The nanobody covers a largely helical face of the fumarate and nitrate reduction regulatory protein, where two short helices and their adjoining loops present a hydrophobic patch rimmed by polar and charged side chains. The structures and binding effects described here are predictions from computer-built interfaces, not measurements.

Target sequence: MLGTRSVIERLAQFLLNIGELYGDADGERIVVRRTITHGQIASMVGATRQWVTMKLDGFRKSGIISVTRQAIVIEKPDLLQTIVGREFDG

Starting nanobody: EVQLVESGGGLVQAGGSLRLFCAASGFSLSGSYVAWLRQAPGKRREWVALISGTGYTLYADSVKDRFTISRDNAKNTVSLQMNSLKPEDTAIYFCARSLGRRRLLWGQGTQVTVSS

Folding the sequences together gives this model.
């Protein structure tokens, strides 16, 4: 059942997961101070590197994430939740 | 007082078009992120499209190039133009605005039924 998730749902869930495991809260946003390549993300979500690059660029241009040299910042974690299509329990 | 109301759903033949509207009352949609989601019977609610506060748009791959989300700040609405409809697009369509990590403000939904 869950194995039928789309690649964009898996990408959004991946970002939320690294935010939970490695992120530091900064107000409403979550700062993940890790260098993770687009190729590594692609392997983990089952997509091409080019697809990941394009979708992350879309997330960046929309303001959902931002990227610095040393961090991925999840600016709008609740919007990533919308893309995943689930609410967290409790 | 604060609510979103979807409209524009209906029955349409495959290949046809519909335009859905999401109207806000009690607050302004200007500058807000608004998403469209849909839920078919027996399936999970899935994301369809999103428009950012600045007007940048994102689409699920399954609807890209067929659906267009747009904003009309003067009417305090967001719309979803749906072209080249397929039976698999049959679902209840909801618009939503984020209220934070735990909740979305939802409308009640509008039914779209695409016959073959």

Numbering runs sequentially along each chain, not by an antibody scheme. The binder's CDR2 lies against the target helix bearing Gly58, Phe59 and Ser62, while framework residues Leu37 and Trp47 cover the target's Thr82. Every substitution is in the binder and is made on the parent, the best design so far.

Y33L replaces a CDR1 tyrosine that hydrogen-bonds to the backbone of the target's Ser62 and rests against its Lys76 and Leu79. Next to the parent, this variant is predicted to bind worse. It has no reliable docked position, perhaps because leucine offers nothing polar to either the backbone or the lysine.

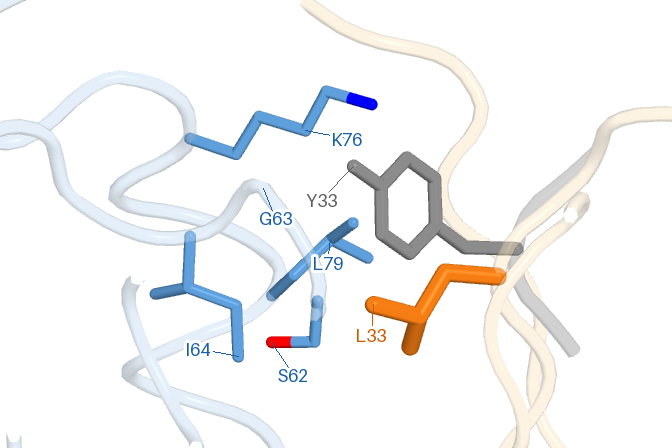
Y33L near the target's Ser62, Lys76 and Leu79, with the old side chain gray, the new one orange and target residues blue. Dashes in these pictures mark polar contacts in a single prediction; the description keeps to bonds found in a majority of the models.

R102W changes a CDR3 arginine that makes no consistent contact with the target. The computed verdict is destabilizing for binding. The complex is poorly defined, and the contacts offer no explanation.

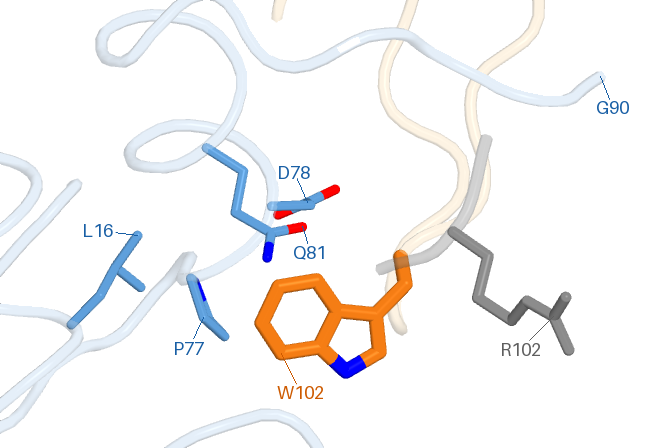
R102W with the target's Pro77, Asp78 and Gln81.

R101G removes the neighboring arginine, which only grazes the target's Glu28. With this substitution, predicted binding appears enhanced, and the variant becomes the parent. Gly101 just brushes the target's Glu28 and Asp78. Since a positive charge is lost beside acidic residues, I suspect the benefit lies in backbone freedom or reduced crowding.

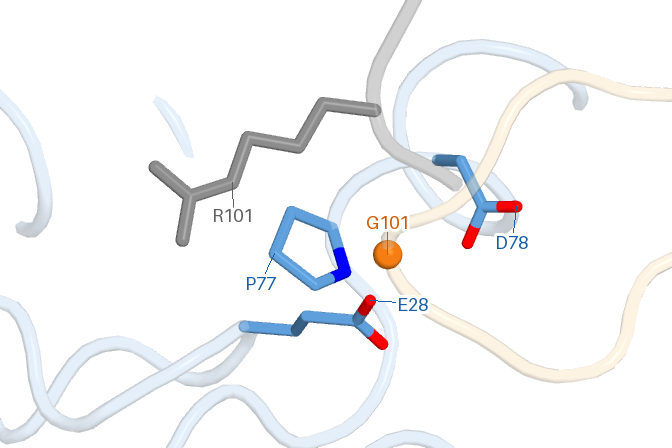
R101G, with the old binder laid onto the new pose, near the target's Glu28, Pro77 and Asp78.

S52Y enlarges a CDR2 serine that sits against the target's Ser62. In the model, the complex forms far less readily. No dependable pose emerges, suggesting that the ring does not fit so close to the helix.

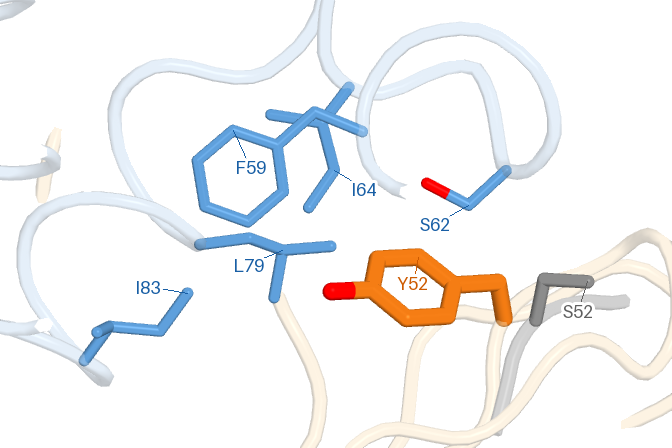
S52Y with the target's Phe59, Ser62 and Ile64.

S52K, Y56I and L99D come together. The binder's Ser52 touches the target's Ser62, its Tyr56 lies across Gly58, Lys61 and Ser62, and its Leu99 skims Lys76. The predicted interaction suffers greatly. The docking is uncertain and the blame cannot be divided, though another long side chain at 52 is a suspect.

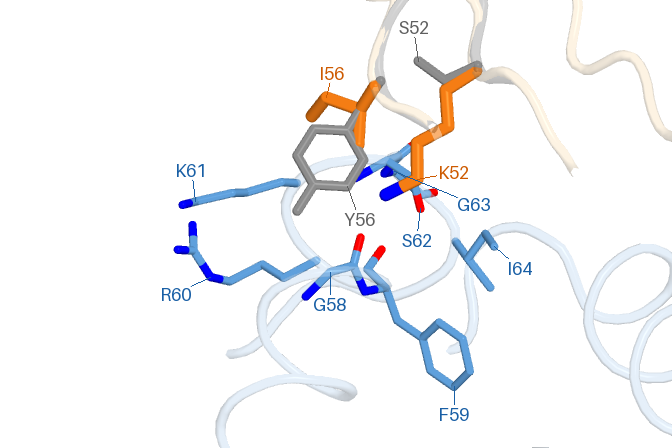
S52K and Y56I, laid onto the earlier design's pose, near the target's Gly58, Lys61 and Ser62.

Y33E puts an acid in place of the tyrosine that contacts the target's Ser62, Lys76 and Leu79. As I read the prediction, this is a gain for binding, and it is carried forward. Glu33 gives up the Ser62 hydrogen bond but forms a salt bridge with Lys76 and still touches Leu79. The binder's Gly101 also gains a backbone-to-backbone hydrogen bond with the target's Asp78. Both polar links plausibly help.

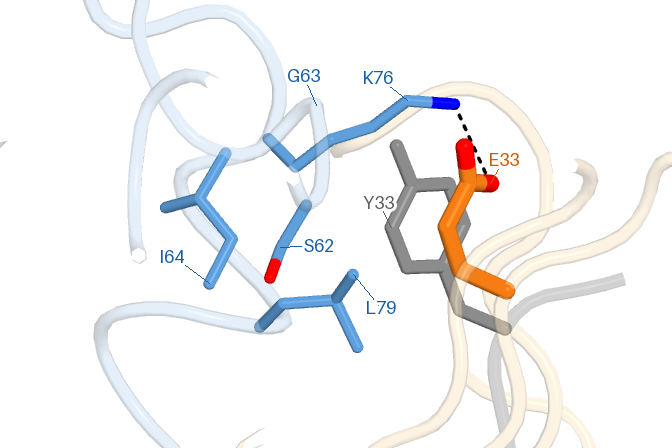
Y33E with the target's Ser62, Lys76 and Leu79.

E33Y, S98N and R102Y alter that salt-bridging glutamate, a CDR3 serine that hydrogen-bonds to the target's Asp78 and touches Leu79, and an arginine now resting on the target's Glu28. This variant is expected to bind far worse than the parent. Its placement is unresolved, and any of the three could contribute.

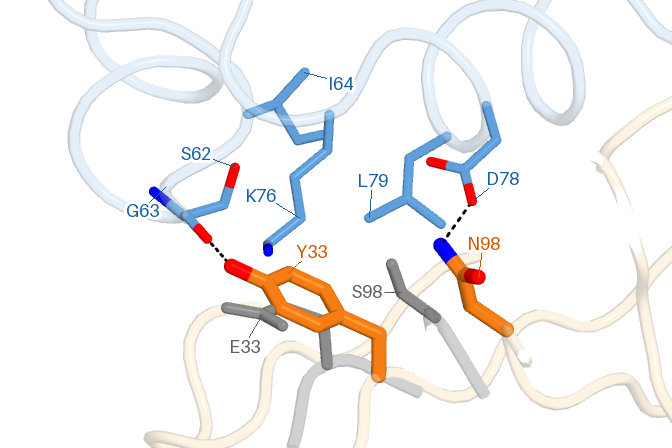
E33Y and S98N near the target's Lys76, Asp78 and Leu79.

S98N alone tests the serine that meets the target's Asp78 and Leu79. The prediction is strongly destabilizing for binding. Again there is no trustworthy pose, so this substitution could suffice to explain the preceding result. Asparagine can donate a hydrogen bond, but is probably too large for the serine's niche.

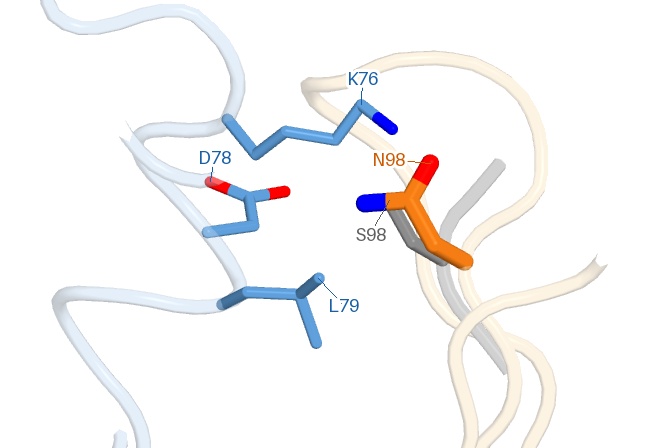
S98N with the target's Lys76, Asp78 and Leu79.

S52T adds just a methyl group to the serine facing the target's Ser62. In its presence, modelled binding appears sharply diminished. The binder finds no settled position, which suggests that even a small branch is too much here.

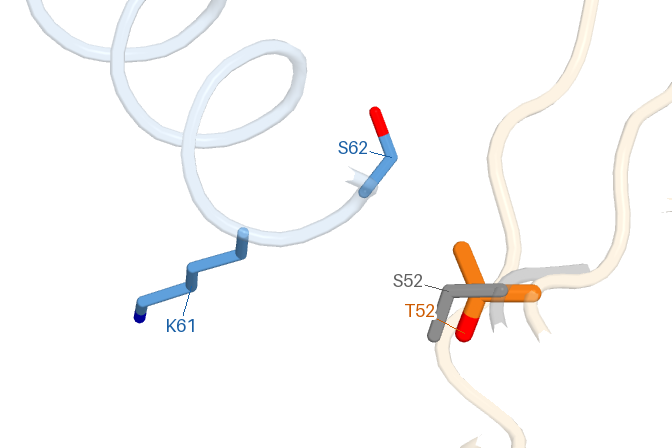
S52T beside the target's Lys61 and Ser62.

G100R gives a side chain to a CDR3 glycine in glancing contact with the target's Glu28. The complex is predicted to form much less readily. Arg100 lies against Glu28 without making a salt bridge, while the binder's Arg44 loses its own with the target's Glu9. The added bulk may nudge the whole nanobody.

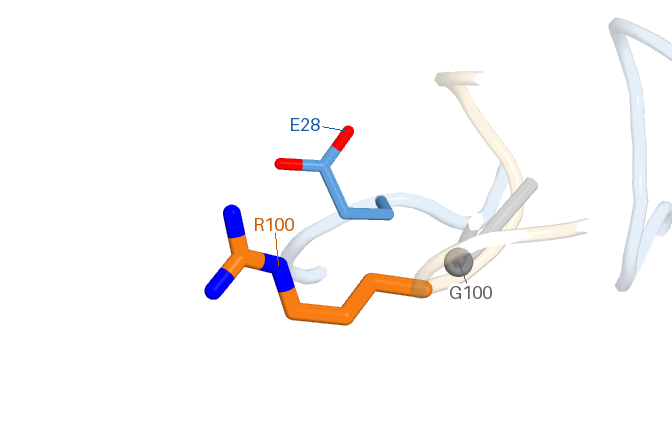
G100R beside the target's Glu28.

G100Q, R103Q and L104T change the same glycine, an arginine that grazes the target's Asp78, and a leucine packed against its Asp78 and Thr82. The computed interaction suffers badly. With no clear pose, I cannot separate the loss of glycine from the loss of charge or leucine packing.

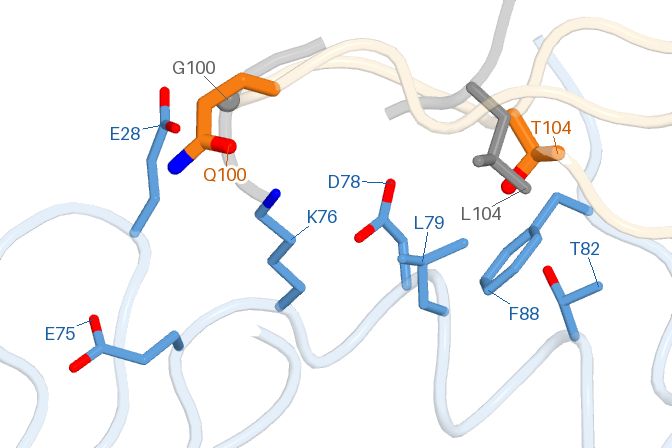
L104T and G100Q near the target's Glu28, Asp78 and Thr82.

R102Y by itself replaces the arginine lying on the target's Glu28. I take the prediction as a loss for binding. Tyr102 instead contacts the target's Pro77 and Gln81. As tryptophan also fares worse, an aromatic ring may be a poor trade for a flexible, positive side chain near this acidic edge.

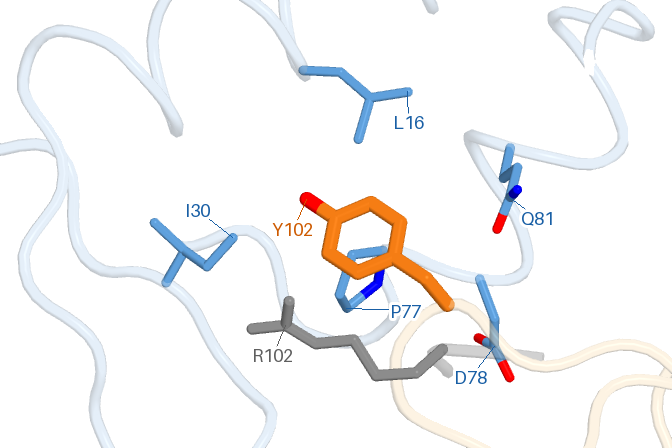
R102Y, with the old binder laid onto the new pose, near the target's Pro77, Asp78 and Gln81.

S28T, S30E and E33H all fall in CDR1, where neither serine has a steady target contact and the glutamate pairs with the target's Lys76. Compared with the parent, this variant is predicted to bind better, and all three are kept. His33 trades the salt bridge for a hydrogen bond to the target's Ser62 backbone and packs against Lys76 and Leu79. The binder's Leu50 gains the target's Ile64, while its Trp47 leaves Ile8. Thr28 and Glu30 stay off the interface, so histidine is the natural candidate, but the comparison does not isolate it.

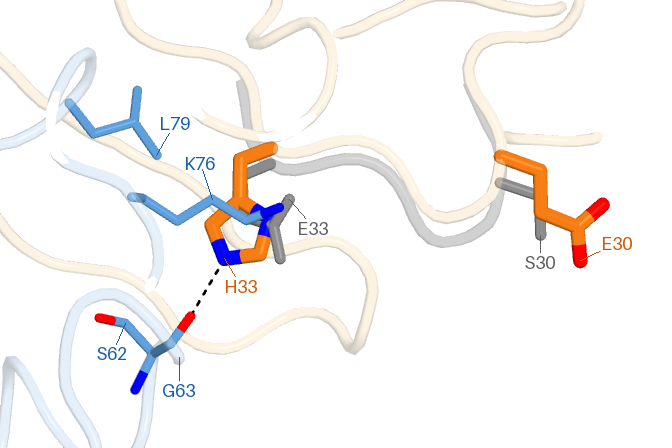
E33H and S30E, with the target's Ser62, Lys76 and Leu79.

H33Y, S98N and R102Y replace that histidine, the serine bonded to the target's Asp78, and the arginine on its Glu28. The modelled effect is heavily destabilizing for binding. The pose is indeterminate, as in every variant carrying Asn98.

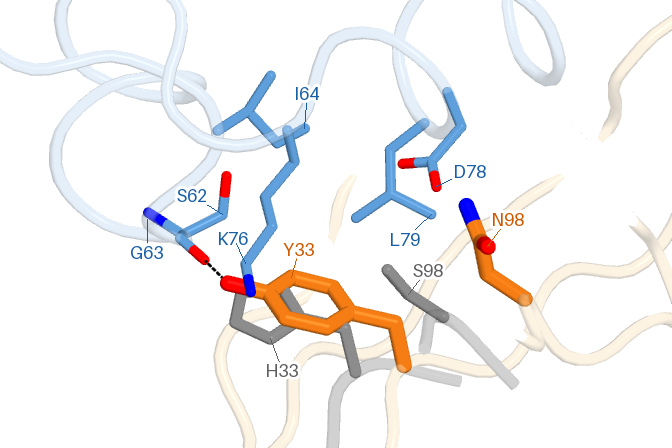
H33Y and S98N near the target's Ser62, Lys76 and Asp78.

H33Y, R102Y and L104F put new aromatic side chains at positions contacting the target's Ser62, Glu28 and Thr82, respectively. With these present, predicted binding appears diminished. Tyr33 keeps the Ser62 hydrogen bond, Tyr102 moves to the target's Pro77, Asp78 and Gln81, and Phe104 exchanges Thr82 for Phe88, which the binder's Trp106 also reaches. However, the binder loses the Gly101 bond to Asp78, the Ser98 packing on Leu79 and an Arg44 bond to the target's Val84 backbone. The new packing seems not to repay those losses.

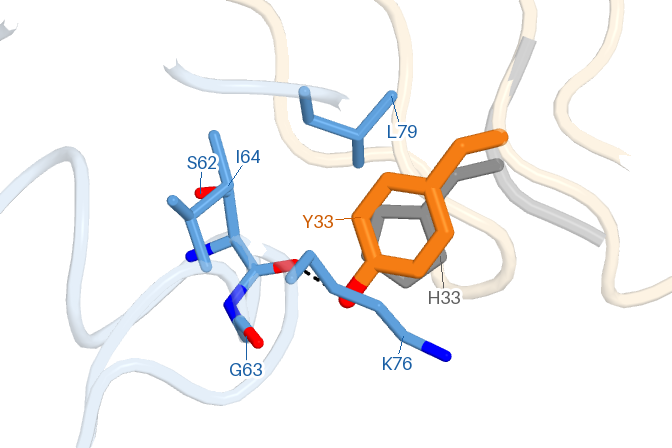
H33Y with the target's Ser62, Lys76 and Leu79.

L104F alone enlarges the leucine on the target's Asp78 and Thr82. The modelled complex forms far less readily. Phe104 keeps both contacts and adds the target's Phe88, but the binder's His33, Leu50 and Ser98 lose their packing on Lys76, Ile64 and Leu79, respectively. The ring may wedge the interface open, though the contacts do not explain why the preceding triple suffers less.

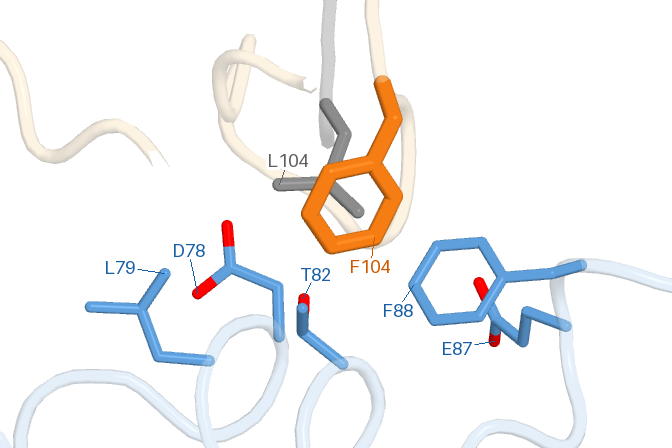
L104F with the target's Asp78, Thr82 and Phe88.

H33Y alone replaces the histidine among the target's Ser62, Lys76 and Leu79. The predicted interaction suffers. Tyrosine retains those contacts and adds more at Ser62 and Gly63, while the binder's Arg44 swaps its backbone partner on the target from Val84 to Thr4. Histidine is thus favored over tyrosine here, perhaps because it makes the same bond with less bulk.

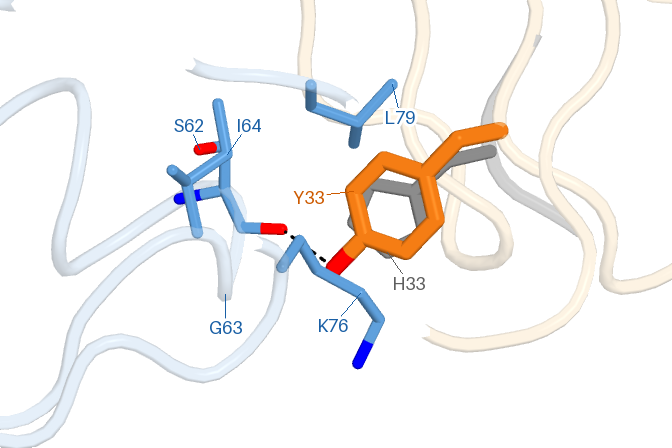
H33Y near the target's Ser62, Gly63, Lys76 and Leu79.

S52P puts a rigid ring in place of the serine against the target's Ser62. To my eye, the prediction is a large loss for binding. Pro52 still touches Ser62, but the nanobody shifts. The binder's Tyr56 gains a backbone hydrogen bond to Ser62 and its Trp47 regains the target's Ile8, while His33 loses its hydrogen bond, Leu37 leaves Thr82 and Leu50 leaves Ile64. Like the other replacements, proline seems not to fit this tight spot.

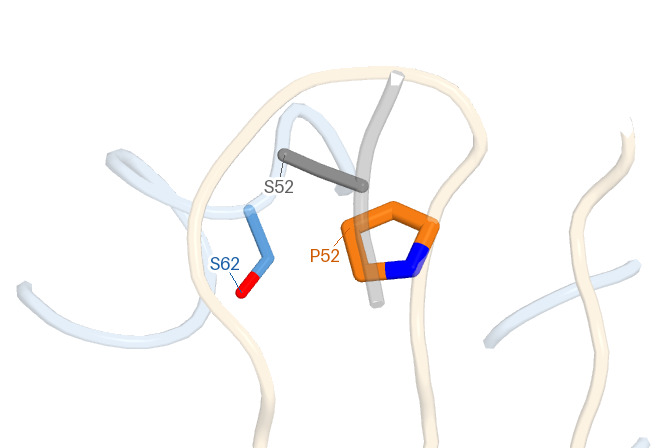
S52P beside the target's Ser62.

The best design carries S28T, S30E, Y33H and R101G. It is predicted to bind far better than the start, although its modelled interface is only moderately certain.

Final nanobody: EVQLVESGGGLVQAGGSLRLFCAASGFTLEGSHVAWLRQAPGKRREWVALISGTGYTLYADSVKDRFTISRDNAKNTVSLQMNSLKPEDTAIYFCARSLGGRRLLWGQGTQVTVSS

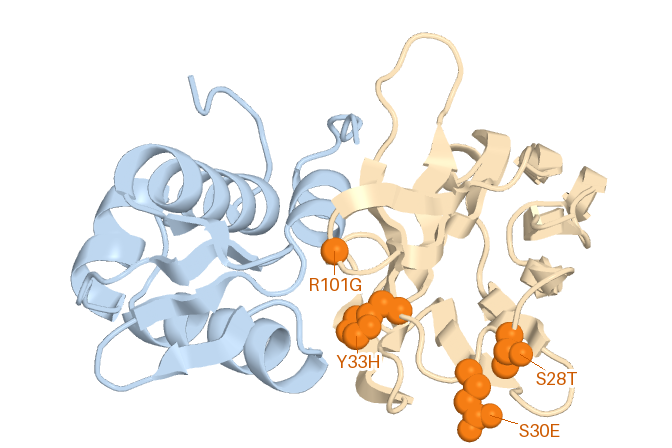
The final complex, with the target pale blue, the binder pale orange and side chains that differ from the start as orange spheres.

For this target, the predictions favor a close fit over extra contacts. Binder position 33 does best with a polar group that engages the target's Ser62 backbone or Lys76 while covering Leu79, with histidine and glutamate each preferred to tyrosine, and leucine worse. Serine is favored at 52, against the target's Ser62, and at 98, bonded to its Asp78. In CDR3, the models prefer glycine at 100 and 101, arginine at 102 beside the target's Glu28, and leucine at 104 on its Thr82.

The rest of the modelled interface is largely untested. The binder's Leu37, Trp47 and Leu50 cover the target's Ile64, Leu79, Thr82 and Ile83, its Tyr56 and Leu58 lie along the Ser62 helix, and its Arg44 and Asp61 pair with the target's Glu9 and Lys55. What the predictions disfavor most consistently is added bulk at binder positions 52, 98 and 100, and aromatic rings at 102 and 104.